Engineer: A phenylalanine juts from a helix of our target, an archaeal FAD synthase, and both helices of the starting minibinder gather around it.

The target sequence is MQTVMVAGTFDVLHKGHEFFLKEAKKHGTRLVVIVARDESVERFKGRKPLYSEQARVDALRKLGIADEAMLGHKGDIFEVIGEVKPDIICLGYDQRVGEEELAKELKRRNIPARVVRLPSHEPHIYKSSKLRPSSVP

The starting binder is QEEEEEEEERLSEEEMEAIIDIIMDSFMILAEILVQRYGPAVEEVIRRLMREAREALERFMRRLMEAQQ

Co-folded model of the target and the binder:
């Protein structure tokens, strides 16, 4: 069993969130989604979510892509990492800086989880031929 | 010419907003780490950087949507 963890606000679920969760699920056999607490979102994003933290958890459970959805801990993401014990933590698209800093902190804490950015070769984006137009000989 | 792939590959406004929010959530994880490590004195700078990062992401995604027309 390989546990993948993602964390986020997940306020108003969209097709983009569904795609992200499905991509994260591909990296393991169990996907756990950590929902940011209302306090954390307001603290760092500057405004309250539209839906309460419990409503956001409930919506993720109804969506049915994740194997588990739960509230994060106030003020310490590493407490929830210690409880979930993920093998892989997925970050959003192409976030090299966030990946490096999280990986350093996990190593400092002797947490063996790997950090994975979502693949840069997403099928929907790479199938677009805008980077290589057909008018090129 | 690209109609079939554009229908499958087109980035909607809804998807763009969701992608940006997911990326900003990852920055929020980093922000929590930095504030926890260096204390609340860096929090205001971090919040400003997050706002600037969101603006940059919005410009990038808009350019991507334009390239897919």

Analyst: That is target Phe44. The binder's first helix also runs past the target loops around Thr9 and Gly92. Every structure and outcome here is computed, judged at a predicted interface rather than measured.

Engineer: Call the best design so far the incumbent, and build each design on it. Binder Phe60 has no steady target contact. Would F60E mature affinity?

Analyst: No, predicted affinity stays flat. Glutamate finds no steady partner either, and the start remains the incumbent.

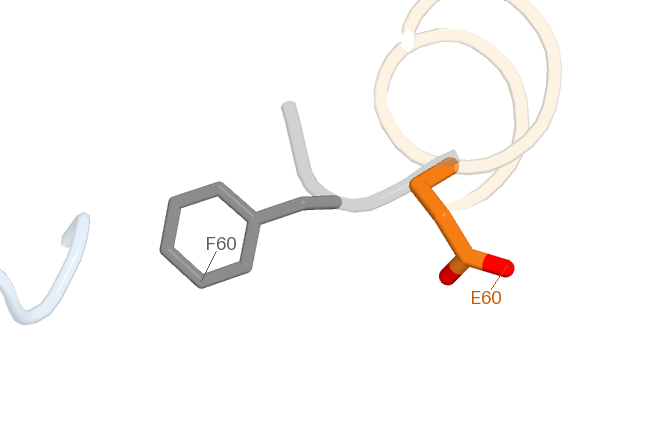
F60E is shown with the old side chain gray and the new orange; target residues, blue in close-ups, are too distant to appear here. Throughout, dashed lines are the polar contacts of just the one model drawn; only those that persist from model to model count as bonds in the text.

Engineer: Binder Leu11 has no steady contact, and Asp21 only grazes target Lys45. Does L11E with D21E improve recognition?

Analyst: Yes, predicted recognition improves, and both carry forward. Glu21 lies against target Thr9 and hydrogen-bonds to His17 and the backbone of Phe10 and Asp11, despite Asp11's like charge. Binder Glu11 brushes target His14 and Lys15. Glu21's longer reach is the likelier explanation, though neither mutation is tested alone.

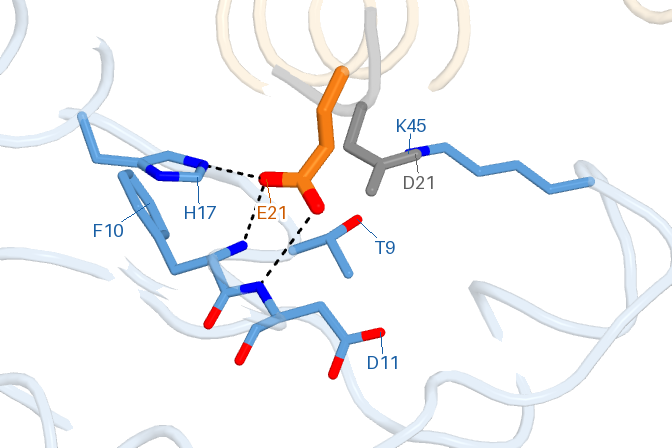
D21E is shown with target Thr9, Phe10, Asp11, His17 and Lys45.

Engineer: Binder Ala18 rests against target Gly16 and His17, and binder Ala31 against target Phe44. Does A18L with A31V favour or disfavour binding?

Analyst: It disfavours predicted binding, so the incumbent stays. Val31 still meets Phe44, but the binder shifts, leaving Leu18 just grazing target Leu131. Binder Ile22 and Ile23 lose target His17 and Tyr93, respectively. The added bulk may keep the helix from seating as before.

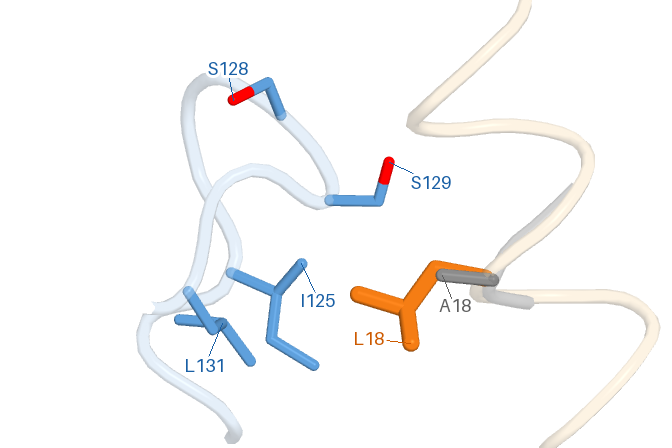
A18L is shown with the old binder laid onto the new pose, near target Ile125, Ser128, Ser129 and Leu131.

Engineer: Binder Leu30 leans on target Glu101. Sort L30Q: stronger binder, weaker binder or no change?

Analyst: No change is predicted, so leucine stays. Gln30 meets target Gly98 instead and hydrogen-bonds to its backbone, apparently an even trade.

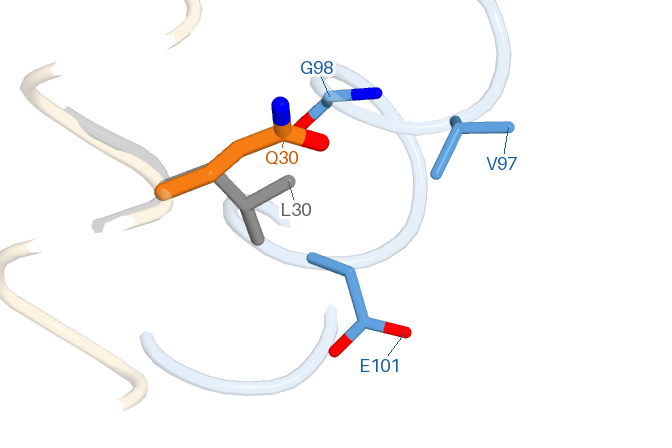
L30Q is shown with target Val97, Gly98 and Glu101.

Engineer: Binder Arg37 forms salt bridges with target Glu101 and Glu105, close to the like-charged Arg108. Binder Ile46 has no steady contact. Can I order R37P with I46P without losing binding?

Analyst: No, binding is expected to drop, and neither is kept. Pro37 loses the salt bridges, Pro46 only skims target Phe44, and binder Gln36 loses its hydrogen bond to target Gly75. Proline lacks the backbone hydrogen a helix relies on, so both helices may also suffer.

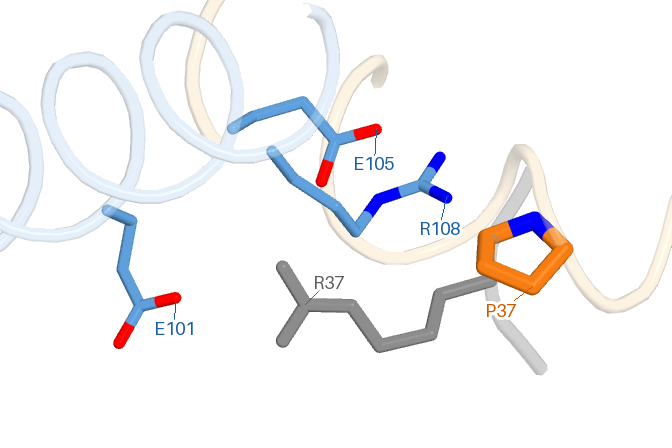
R37P is shown with target Glu101, Glu105 and Arg108.

Engineer: Binder Glu32 touches target Phe44, while binder Leu34 has no steady partner. Is E32Q with L34R affinity-maturing?

Analyst: Yes, it matures predicted affinity and becomes the incumbent. Gln32 keeps Phe44, and Arg34 gains a salt bridge with target Glu101. Removing an acid and adding a base plausibly suits this acidic stretch of the target, though the credit cannot be divided.

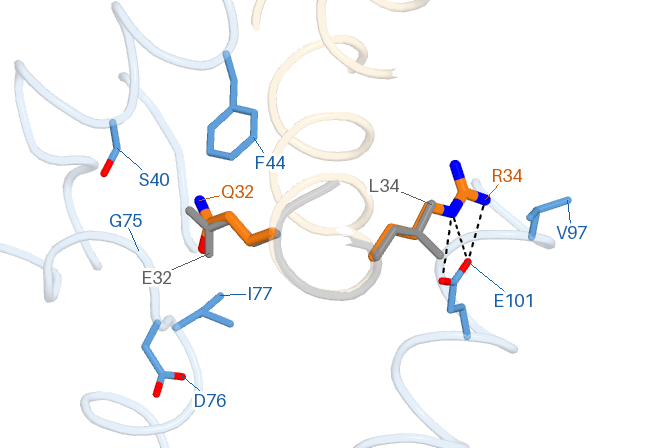
E32Q and L34R are shown with target residues including Phe44, Asp76 and Glu101.

Engineer: Binder Glu21 holds the target's Thr9 loop and His17. Binder Ser26 touches target Gln95 and hydrogen-bonds to the Gly92 backbone. Does E21A with S26D improve recognition?

Analyst: No, modelled recognition worsens, and the incumbent stands. Ala21 gives up the glutamate's hydrogen bonds. Asp26 keeps the Gly92 bond, touches target Leu91 and bonds to the Asp94 backbone, but sits near that residue's negative charge. Either the lost bonds or the repulsion could be responsible.

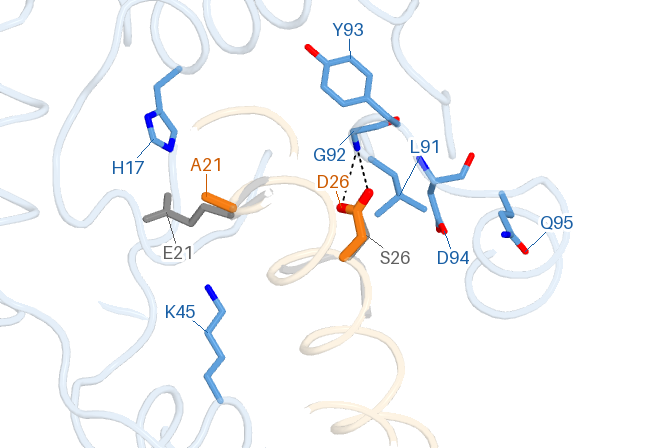
S26D and E21A are shown with target residues including His17, Lys45, Gly92 and Asp94.

Engineer: Binder Glu21 still holds that loop, and binder Met50 lies against target Phe44. How does E21V with M50G bear on binding?

Analyst: It strongly disfavours predicted binding and is discarded. The binder cannot be placed reliably, so there are no contacts to interpret. Presumably valine cannot replace the hydrogen bonds, while glycine uncovers Phe44 and loosens the second helix.

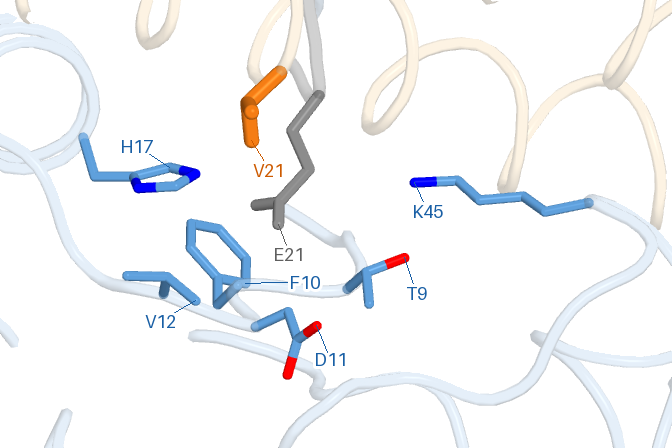
E21V is shown with target residues including Thr9, Phe10, Asp11 and His17.

Engineer: Binder Glu15 touches target His124. Binder Asp25 sits against target Gly8, hydrogen-bonds to Thr9 and forms a salt bridge with Lys45. Is E15S with D25E stronger, weaker or unchanged?

Analyst: Much weaker, by prediction, so neither is kept. Ser15 has no steady contact, yet Glu25 retains all the aspartate's interactions. The contacts don't explain so large a drop, though the longer acid may fit with strain.

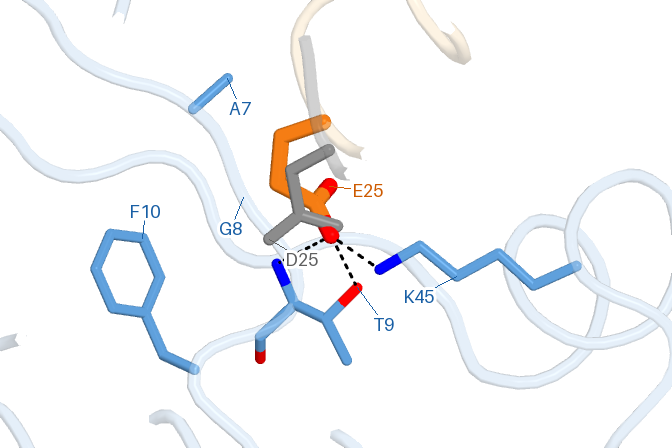
D25E is shown with target Ala7, Gly8, Thr9, Phe10 and Lys45.

Engineer: Binder Ser26 engages target Gly92 and Gln95, and binder Leu30 now touches target Gly98 and Glu101. Can I order S26T with L30V without sacrificing binding?

Analyst: Yes, binding is predicted to improve, and this becomes the incumbent. Thr26 keeps serine's contacts and adds target Leu91, while Val30 retains only Glu101. Threonine may fill a little space while preserving the hydroxyl, but valine could contribute too.

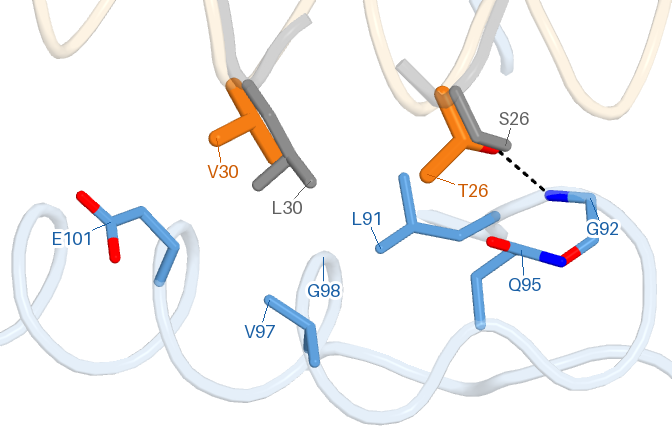
S26T and L30V are shown with target residues including Leu91, Gly92, Gln95 and Glu101.

Engineer: Binder Ile19 contacts target Tyr93 and His121. Would I19T count as affinity maturation?

Analyst: No, computed affinity is about level, so isoleucine stays. Thr19 keeps Tyr93 and loses His121, while gains and losses elsewhere may cancel.

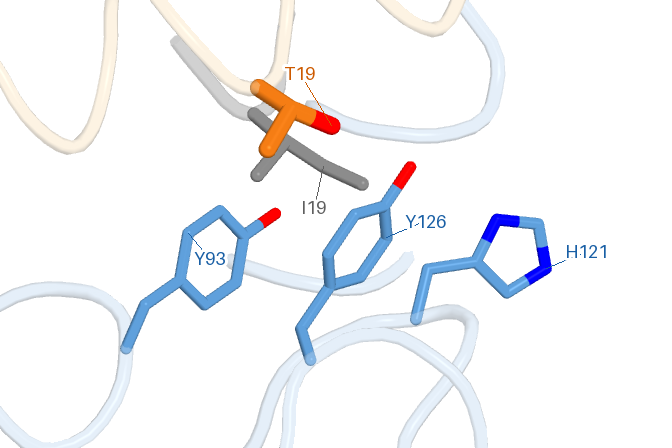
I19T is shown with target Tyr93, His121 and Tyr126.

Engineer: Binder Glu15 now touches target His14 and hydrogen-bonds to His121. Binder Thr26 engages target Leu91, Gly92 and Gln95. Does E15T with T26Y sharpen recognition?

Analyst: No, predicted recognition worsens, and both are dropped. Thr15 trades those histidines for target Ile125. Tyr26 reaches target Gly98 but loses the Gly92 hydrogen bond, and binder Ile29 leaves target Ile77. The ring may be too large here, although the bond lost at position 15 could also matter.

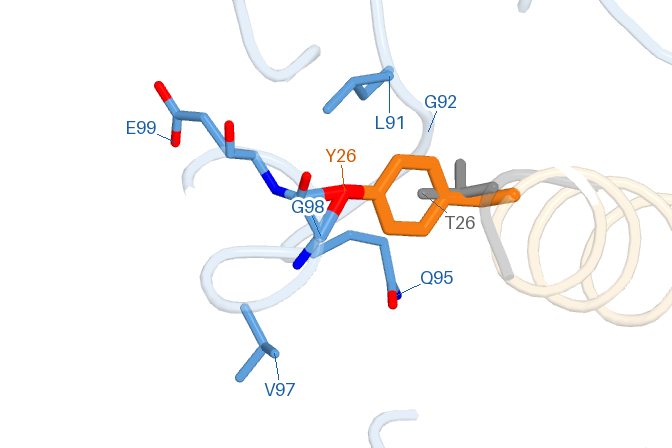
T26Y is shown with target residues including Leu91, Gly92, Gln95 and Gly98.

Engineer: Binder Thr26 has those same partners, and Ala31 faces target Phe44. Is T26N with A31Q favourable for binding?

Analyst: It is predicted to be unfavourable, so the incumbent holds. Gln31 keeps Phe44. Asn26 keeps target Leu91 and the Gly92 bond but exchanges Gln95 for Asp94, as aspartate does. That bond alone is evidently no guarantee; shape at position 26 or bulk at 31 may be the cost.

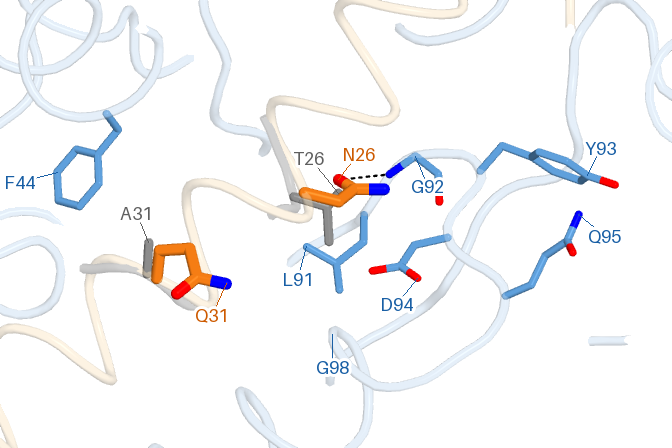
T26N and A31Q are shown with target residues including Phe44, Leu91, Gly92 and Asp94.

Engineer: Binder Ile22 nestles among target His17, Phe20, Gly92 and Tyr93, and binder Ile33 among target Phe78, Leu102 and Glu105. Which bin takes I22M with I33H?

Analyst: No change in predicted binding, so both isoleucines stay. Met22 keeps the aromatic partners and trades Gly92 for target His14 and Gly16. His33 loses Leu102 but hydrogen-bonds to target Asp76. Both sites may be tolerant, or the effects may offset.

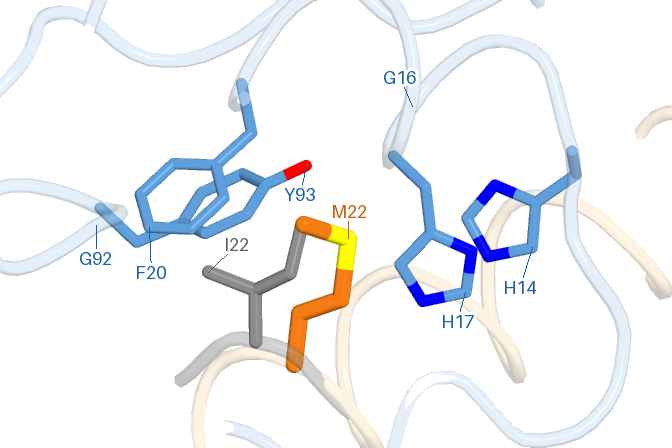
I22M is shown with target His14, Gly16, His17, Phe20, Gly92 and Tyr93.

Engineer: Binder Glu8 hydrogen-bonds to target Ser129, and binder Arg54 sits near the like charge of target Arg47. Can I order E8L with R54K without losing binding?

Analyst: Yes, binding is expected to hold steady, though the incumbent stays. Neither new residue has a steady contact. Relieved repulsion might balance the lost bond, or neither matters much.

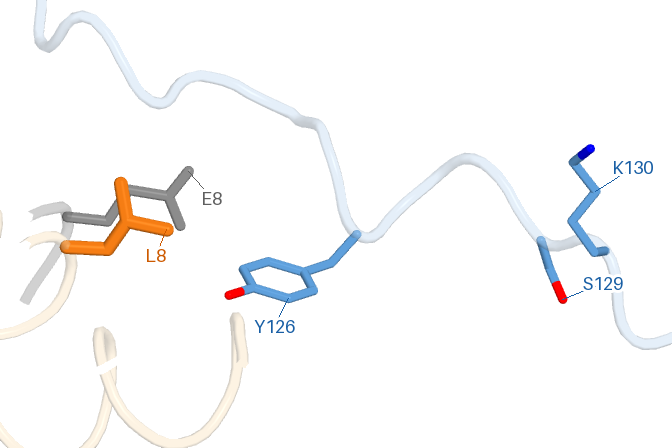
E8L is shown with target Tyr126, Ser129 and Lys130.

Engineer: Binder Phe60 still lacks a steady contact. Would F60E mature affinity in this incumbent?

Analyst: Yes, predicted affinity matures, and the mutation is kept. Glu60 rests against target Lys130, binder Met16 and Ile19 gain target Tyr126, and binder Ile23 gains target Gln95. Charge attraction may help, although no salt bridge appears. The same mutation is neutral in the starting design, so its benefit seems to depend on the intervening changes.

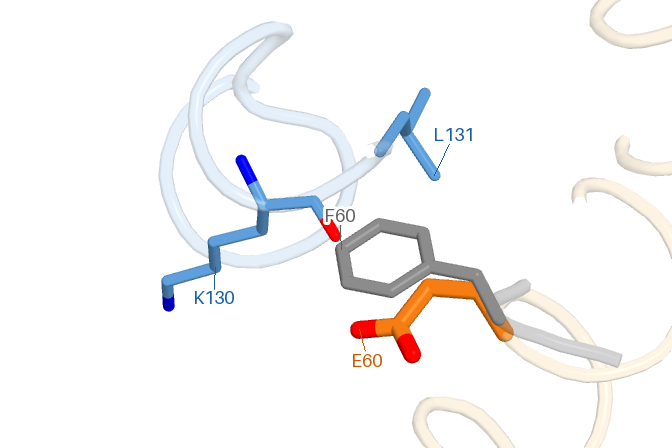
F60E is shown with target Lys130 and Leu131.

Engineer: Binder Met16 touches target Tyr126, and binder Arg54 remains near target Arg47. Does M16L with R54E improve recognition?

Analyst: No, modelled recognition is unaffected, and neither carries forward. Leu16 moves to target Ile125, and Glu54 forms a salt bridge with target Arg47. Binder Phe27 loses target Val136 and Pro137, however, and binder Met28 loses target Lys45, perhaps cancelling the gain.

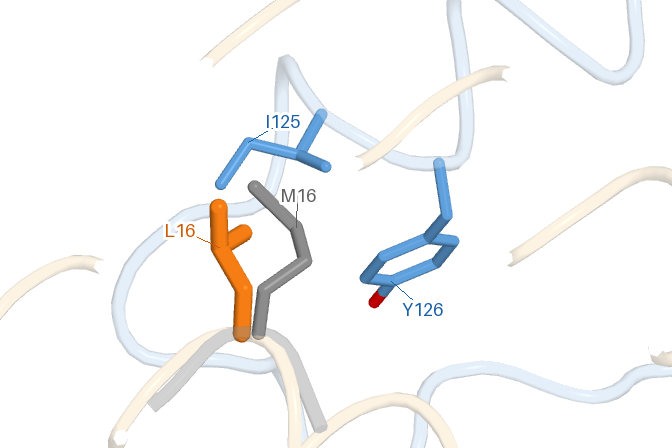
M16L is shown with target Ile125 and Tyr126.

Engineer: Binder Ala18 sits against target Gly16, and binder Met24 just reaches target Lys45. Does A18Y with M24Q favour binding?

Analyst: It heavily disfavours predicted binding and is rejected. Tyr18 adds target His14, His17 and a hydrogen bond to the Gly16 backbone, while Gln24 settles against Lys45. But binder Glu14, Met16 and Ile19 lose target His14, Tyr126 and Tyr93, respectively. As with leucine, bulk at position 18 may dislodge its neighbours.

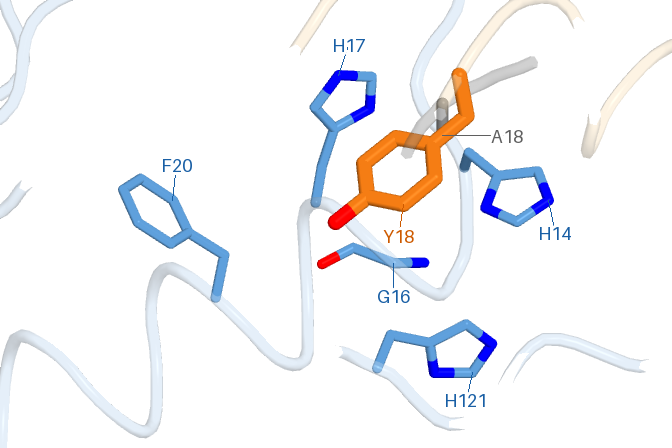
A18Y is shown with target His14, Gly16, His17, Phe20 and His121.

Engineer: Which design is best overall?

Analyst: The incumbent carrying L11E, D21E, S26T, L30V, E32Q, L34R and F60E. Its interface is confidently modelled, and its predicted binding is far better than the start's.

Its sequence is QEEEEEEEERESEEEMEAIIEIIMDTFMIVAQIRVQRYGPAVEEVIRRLMREAREALEREMRRLMEAQQ

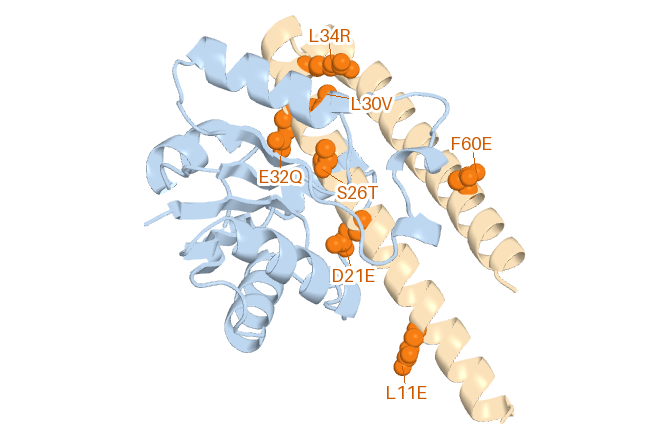
The final complex is shown with the target pale blue, the binder pale orange and side chains that differ from the start as orange spheres.

Engineer: What does this target want from a binder?

Analyst: The predictions favour a helix with closely fitted polar side chains. Binder Glu21 and Asp25 supply acids that hydrogen-bond to the target's Thr9 loop, and binder Thr26 offers a small hydroxyl-bearing side chain beside target Gly92. Binder Arg34 and Arg37 bring positive charge to target Glu101 and Glu105, while binder Glu11 and Glu60 face target Lys15 and Lys130.

Hydrophobic contacts surround these. Binder Ile19, Ile22 and Ile23 cover target Tyr93, and binder Ile33 meets target Phe78 and Leu102. Binder Met28, Ala31, Val35 and Met50, with neutral Gln32, enclose target Phe44.

The predictions argue against bulk at binder positions 18 and 31, removing the acid at 21, lengthening the one at 25, placing aspartate, asparagine or tyrosine at 26, and putting proline or glycine in the helices. Each warning comes from paired mutations, so the blame on any single position remains an inference.